# Exploring a minibinder for a Psychroflexus PPIase-domain protein

The binder covers a mixed surface of helices, strands and loops on a PPIC-type PPIASE domain-containing protein from Psychroflexus, where aromatic side chains lie among polar and charged ones. All structures and outcomes here come from computational prediction, and none has been checked by experiment.

Target sequence: MKKTFYLFLFFSFIFCQFLSAQPELFRNNFNEYKDFGLSKRQIQELKKEGELIIFNRDKHTTRFAKKLFNKKVGRTVKEKRRTGKEEYEVIARKKILHYRINYIFFDGDKNSYKSIEKSRQRMLNLLEKDYNFESIARQYSMDQNRYKGGDSGWFKIESVNEDFKNAITNTMRYADEVFRVDLPEQNWYYLIKKSYSPQKIEEILVIKRKN

Starting binder, 69 residues: MTIEEIIEVLEEGDESPLFSLSDIHAELAKYVEENGTEESKEKLEKLEDEGPEFDRDELLKVAKEIKES

Modelled complex:
Amino acid sequence: MKKTFYLFLFFSFIFCQFLSAQPELFRNNFNEYKDFGLSKRQIQELKKEGELIIFNRDKHTTRFAKKLFNKKVGRTVKEKRRTGKEEYEVIARKKILHYRINYIFFDGDKNSYKSIEKSRQRMLNLLEKDYNFESIARQYSMDQNRYKGGDSGWFKIESVNEDFKNAITNTMRYADEVFRVDLPEQNWYYLIKKSYSPQKIEEILVIKRKN
Amino acid sequence: MTIEEIIEVLEEGDESPLFSLSDIHAELAKYVEENGTEESKEKLEKLEDEGPEFDRDELLKVAKEIKES
């Protein structure tokens, strides 16, 4: 009895973290280094020399990141840290296509599909009456991006689930179109607004060399 | 985002491609720019100077300190 109580309490903490966690769009075996035109062999050799890090001009806005973005390929930034001197070399630079959407997330583990679909239809009816999508997302979305009105930020399409990717990249969709996406294997369901045009954003591949 | 919302996200401890530590730092930086004191700006700058990459626990600690300032 006492052992079962502690195990249940421990599971409750883990379960609560997963329930309150921002839902992850499925990402498996994503090779982020391919965008820079590097071969598998080149990546393996570089990883022997140090740690590979990608900086995105829109996401990484610190003073240090700006220094790296100002360097030409092959140039370094040297920093003295508590753990010793660190050397960062810019290996590659490229403008990479990114997508950005607003969405409302429905967790199928918490609500039945039938209930979720009733909610989605009700929200579509509200949108037809000129209610604001971002306000609906802030109020009803079941993930942490609700605090930003469902704003995904800029992401690379190769990092997301195939069905999500196909829905977002569908050339028949128009600006501000609202549509459903279902990820039934994950039990995840969405309303998505095509709120942004795709944009190329600068990224740099950097190696933090071993001392 | 509000400072309370930023702290809540950090305390939950999960990461995703769509809401990474870099994204959370960007929200904190925006909050400080719009609502911060000179003290809170200094705390954020000190964190940013300590490394190019963020640790969740350090970011949470600084966010809590900014809330109190």

## 1. The N-terminus

What does M1->Y do to the starting binder?

The mutant is far less likely to bind, by the model. M1 rests against target Y147 and K148, whereas the tyrosine version has no reliable pose. A rigid ring may fit less readily than flexible methionine. The starting design remains the running best.

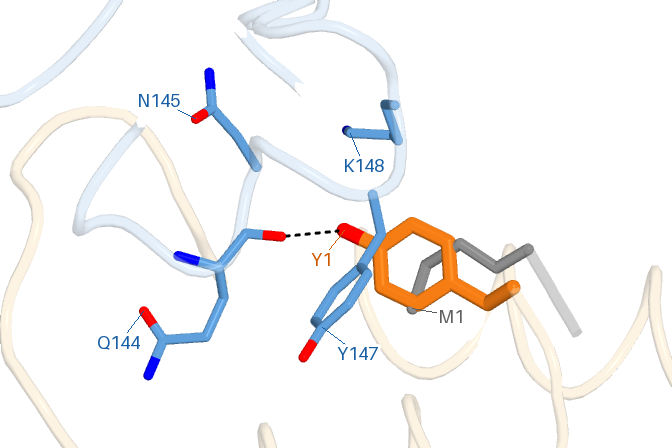
M1->Y near target Y147 and K148, with the old side chain gray, the new one orange and target residues blue. These views use one predicted model apiece and draw its polar contacts as dashes; the description keeps to bonds found in a majority of the models.

## 2. The loop after helix 1

How does D14->L fare?

It is computed to be favorable and becomes the running best. Aspartate grazes target Q22 and leucine only brushes target Q144, but the backbone of binder E15 gains a hydrogen bond to Q144. Removing the charge may help the loop settle.

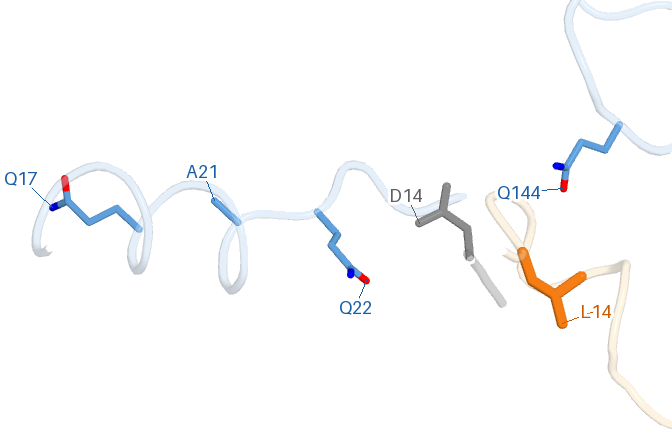
D14->L with target A21, Q22 and Q144.

## 3. Further along the loop

What follows from E15->I + L18->F?

This mutant is superior by the score and is carried forward. I15 keeps the glutamate's contacts with target Q144. F18 retains the leucine's partners, target L25, F26, Y103, S152 and F155, and adds F164. The ring plausibly fills this aromatic pocket better, though neither replacement is tested alone.

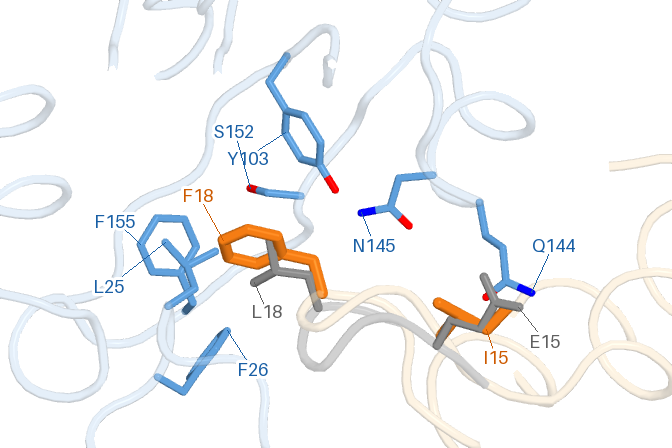
E15->I + L18->F among target L25, F26, Y103, Q144 and F155.

## 4. Two phenylalanines

What is the effect of F18->L + F54->A?

The pair is computed to be unfavorable and is dropped. L18 loses target F26, and A54 gives up a faint contact with target T62. This fits a preference for the ring at 18, but removing F54 could also matter.

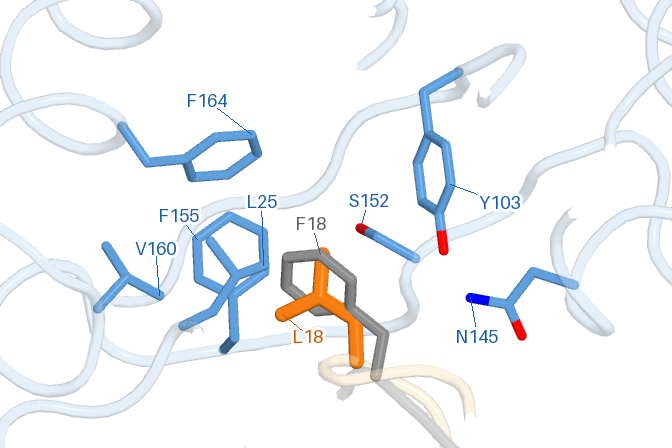
F18->L among target L25, Y103, F155 and F164.

## 5. The end of helix 3

How does D49->W + E50->D compare with the running best?

It is inferior by the score and is discarded. Tryptophan forfeits the salt bridge from D49 to target R63 and the backbone hydrogen bond to target R81. D50 gains a salt bridge with R81 but approaches negatively charged target E86. Binder P52 also loses target F64 and Y88, so the losses seem to outweigh the gains.

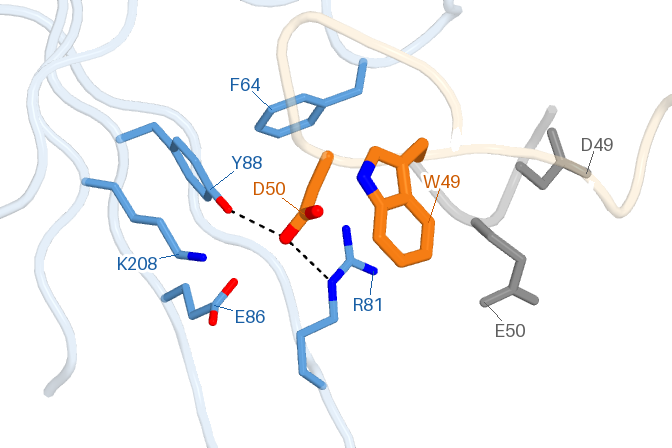
D49->W + E50->D near target F64, R81, E86 and Y88, with the old binder laid onto the new pose.

## 6. Helices 1 and 2

What happens with E12->S + S22->D?

The mutant is more likely to bind, by the model, and takes over as the running best. S12 preserves the hydrogen bond to target Q144. D22 preserves the one to target H60 and now presses against H60 and K59, while binder D23 gains a salt bridge to K59. Negative charge probably suits this patch, although either replacement may contribute.

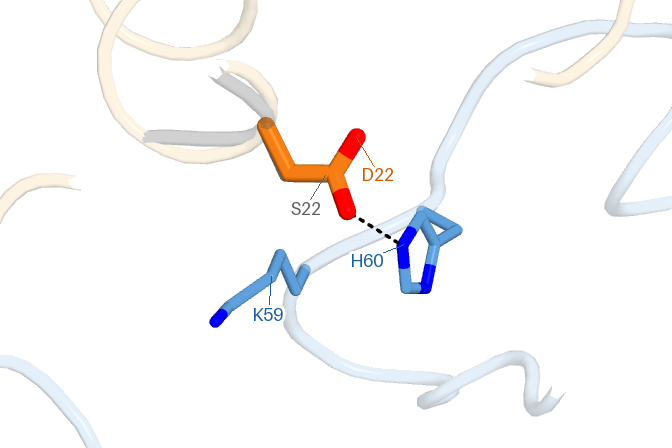
S22->D beside target K59 and H60, with the old binder laid onto the new pose.

## 7. Two loop positions

Where does S16->T + G51->N leave the design?

It is about level by the score, so the running best stands. Position 16 trades a hydrogen bond to target D143 for contact with target F26, and position 51 loses a glancing contact with target R81. The gains and losses may cancel.

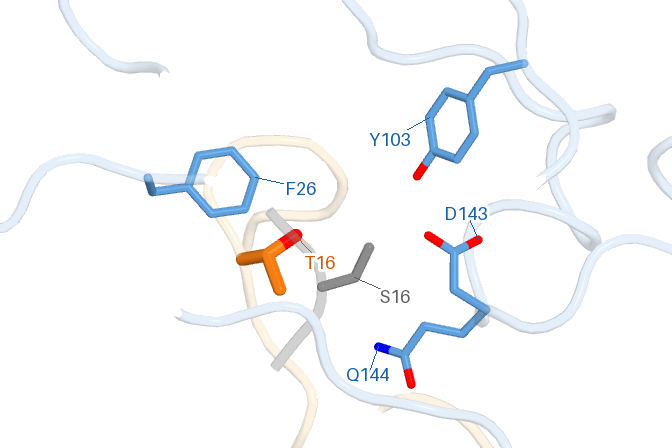
S16->T near target F26, Y103, D143 and Q144.

## 8. A proline and a glutamate

What comes of P17->E + E53->D?

The mutant is far inferior by the score and is dropped. P17 lies against target Q22, L25 and F26. With glutamate there, the binder shifts, E17 makes a backbone hydrogen bond to target R27, and binder F18 loses L25. D53 pairs with target K208 but nears acidic target E86. Losing proline's rigidity and nonpolar surface is a plausible cause, though not an isolated one.

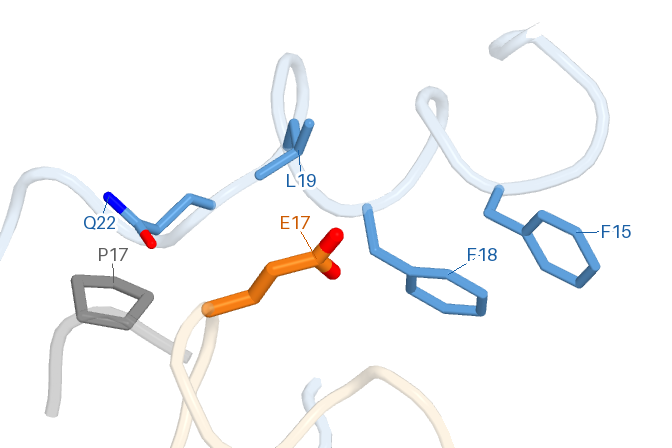
P17->E near target F15, F18, L19 and Q22, with the old binder laid onto the new pose.

## 9. Helix 3 and the following loop

How does S40->Q + G51->N perform?

It is computed to be neutral and is not kept. Position 40 has no lasting target contact in either form, and N51 again gives up only the glycine's brush with target R81.

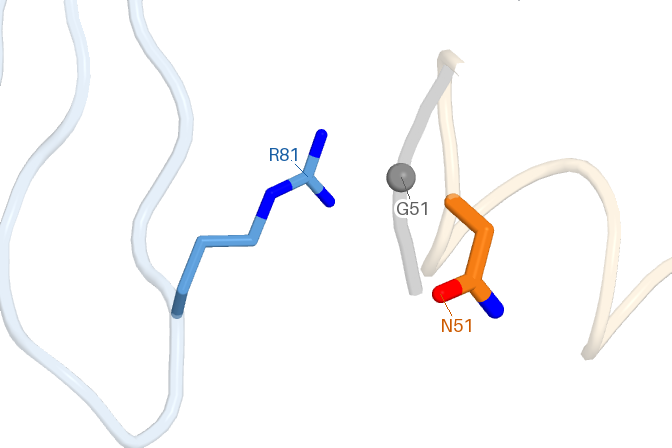
G51->N near target R81.

## 10. Helix 1 and the following loop

What does E8->K + L14->F bring?

The mutant is about as likely to bind, by the model, and the running best stays. K8 loses the glutamate's hydrogen bond to target Y147, while F14 extends the leucine's contact with target L19 to S20, A21 and Q144. One may offset the other.

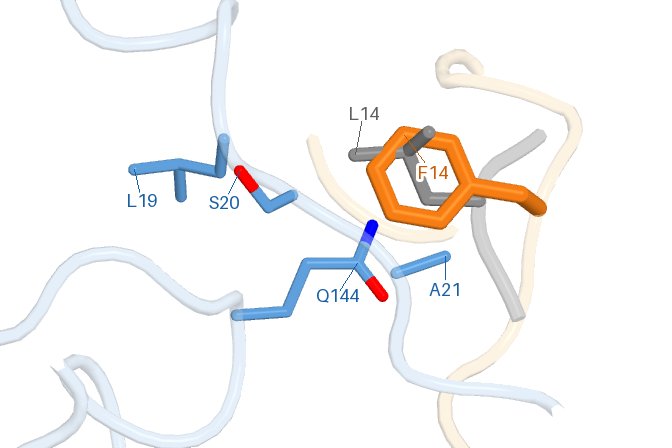
L14->F with target L19, S20, A21 and Q144.

## 11. Position 16

What does S16->T do alone?

It is essentially tied by the score and is not adopted. The hydrogen bond to target D143 gives way to light contacts nearby, suggesting that this bond is dispensable.

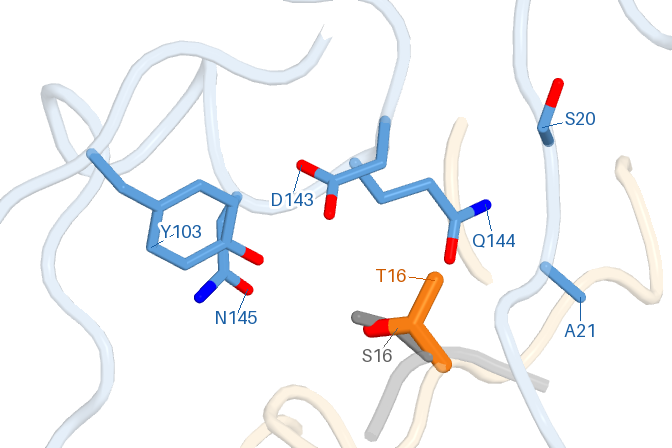
S16->T near target D143, Q144 and N145.

## 12. Two helical glutamates

How does E5->L + E45->Q turn out?

It is computed to be unfavorable and is set aside. L5 still touches target Y147 but cannot form the glutamate's salt bridge with target R138, and binder E8 loses its hydrogen bond to Y147. Q45 sits more firmly against target R63. The missing bridge is a likely, but unproven, cause.

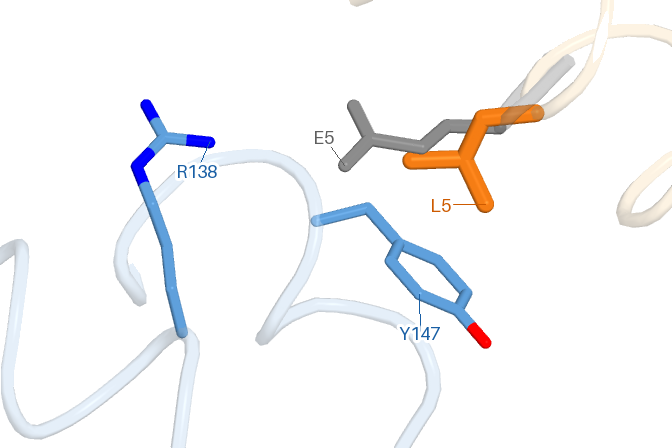
E5->L beside target R138 and Y147.

## 13. Position 19

What is the result of F19->W?

It is computed to make little difference, leaving the running best unchanged. Tryptophan keeps target K148 and exchanges contact with target Q144 for packing and a hydrogen bond with target N145. Either ring appears acceptable.

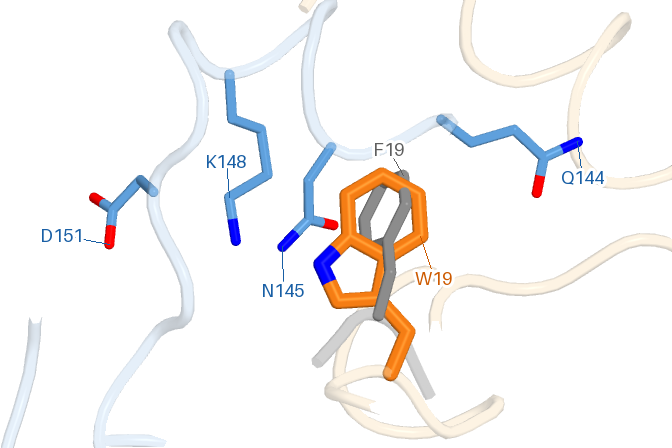
F19->W among target Q144, N145 and K148.

## 14. Charges in both loops

What happens with I15->E + E53->K?

The mutant is superior by the score and becomes the running best. K53 turns a like-charge encounter with target E51 into a salt bridge. Where I15 now only skims target A21, the restored E15 lies against target Q144 and hydrogen-bonds to it through the backbone. The charge reversal is an appealing explanation, but both replacements may help.

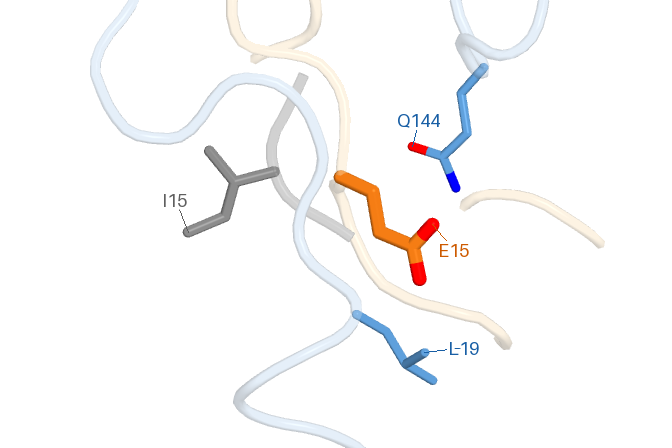
I15->E near target L19 and Q144.

## 15. Two acidic positions

How does E5->R + D22->E fare?

By the model, it is much less likely to bind, and it is dropped. R5 loses the salt bridge to target R138 and brings a like charge to that area. The longer E22 still touches target K59 and H60 but loses the hydrogen bond to H60. Either loss could be responsible.

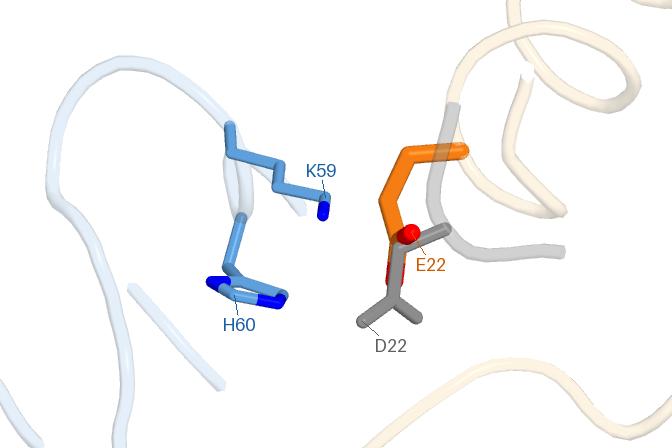
D22->E beside target K59 and H60.

## 16. The loop and helix 2

What follows from L14->A + E27->I?

The pair is inferior by the score and is not kept. A14, like leucine, makes only light contact, but binder G13 and E15 lose their backbone hydrogen bonds to target Q144. I27 barely reaches target K148, which the glutamate lies against. Both changes may loosen the interface.

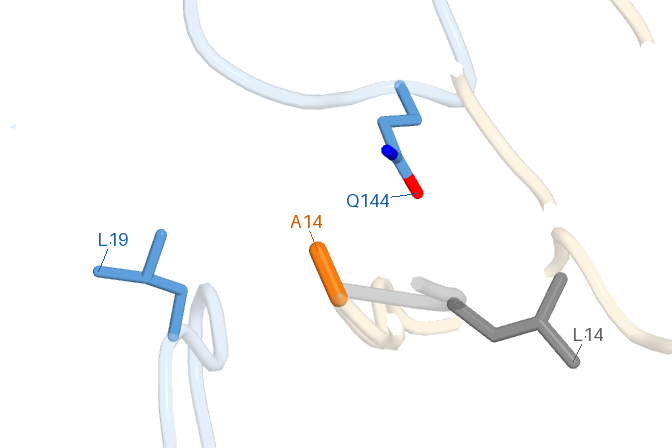
L14->A near target L19 and Q144.

## What this target wants

Mutant 14 is the overall best and is far more likely to bind than the start, by the model. It carries E12->S, D14->L, L18->F, S22->D and E53->K.

Final binder: MTIEEIIEVLESGLESPFFSLDDIHAELAKYVEENGTEESKEKLEKLEDEGPKFDRDELLKVAKEIKES

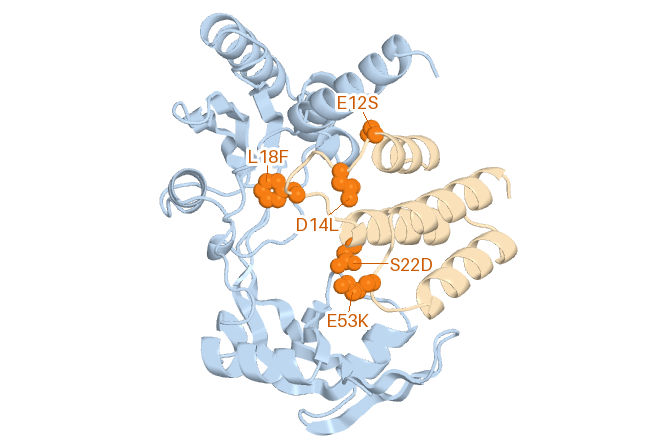
The final complex, with the target pale blue, the binder pale orange and side chains that differ from the start as orange spheres.

The predictions favor a nonpolar anchor, with binder P17 against target L25 and F26 and binder F18 in the pocket of target Y103, F155 and F164. Nearby, they favor a large hydrophobic residue at binder position 14, an aromatic one at 19, and backbone hydrogen bonds to target Q144.

Around this anchor, they favor matched charges: binder E5 with target R138, binder D22 and D23 with target K59 and H60, binder E27 with target K148, binder D49 with target R63, and binder K53 with target E51. Binder positions 16, 40 and 51 tolerate the replacements tried.

The predictions argue against tyrosine at binder position 1. With less certainty, since these replacements come in pairs, they also argue against losing P17, shrinking residue 14 or 18, lengthening D22, or removing the acids at 5, 27 and 49.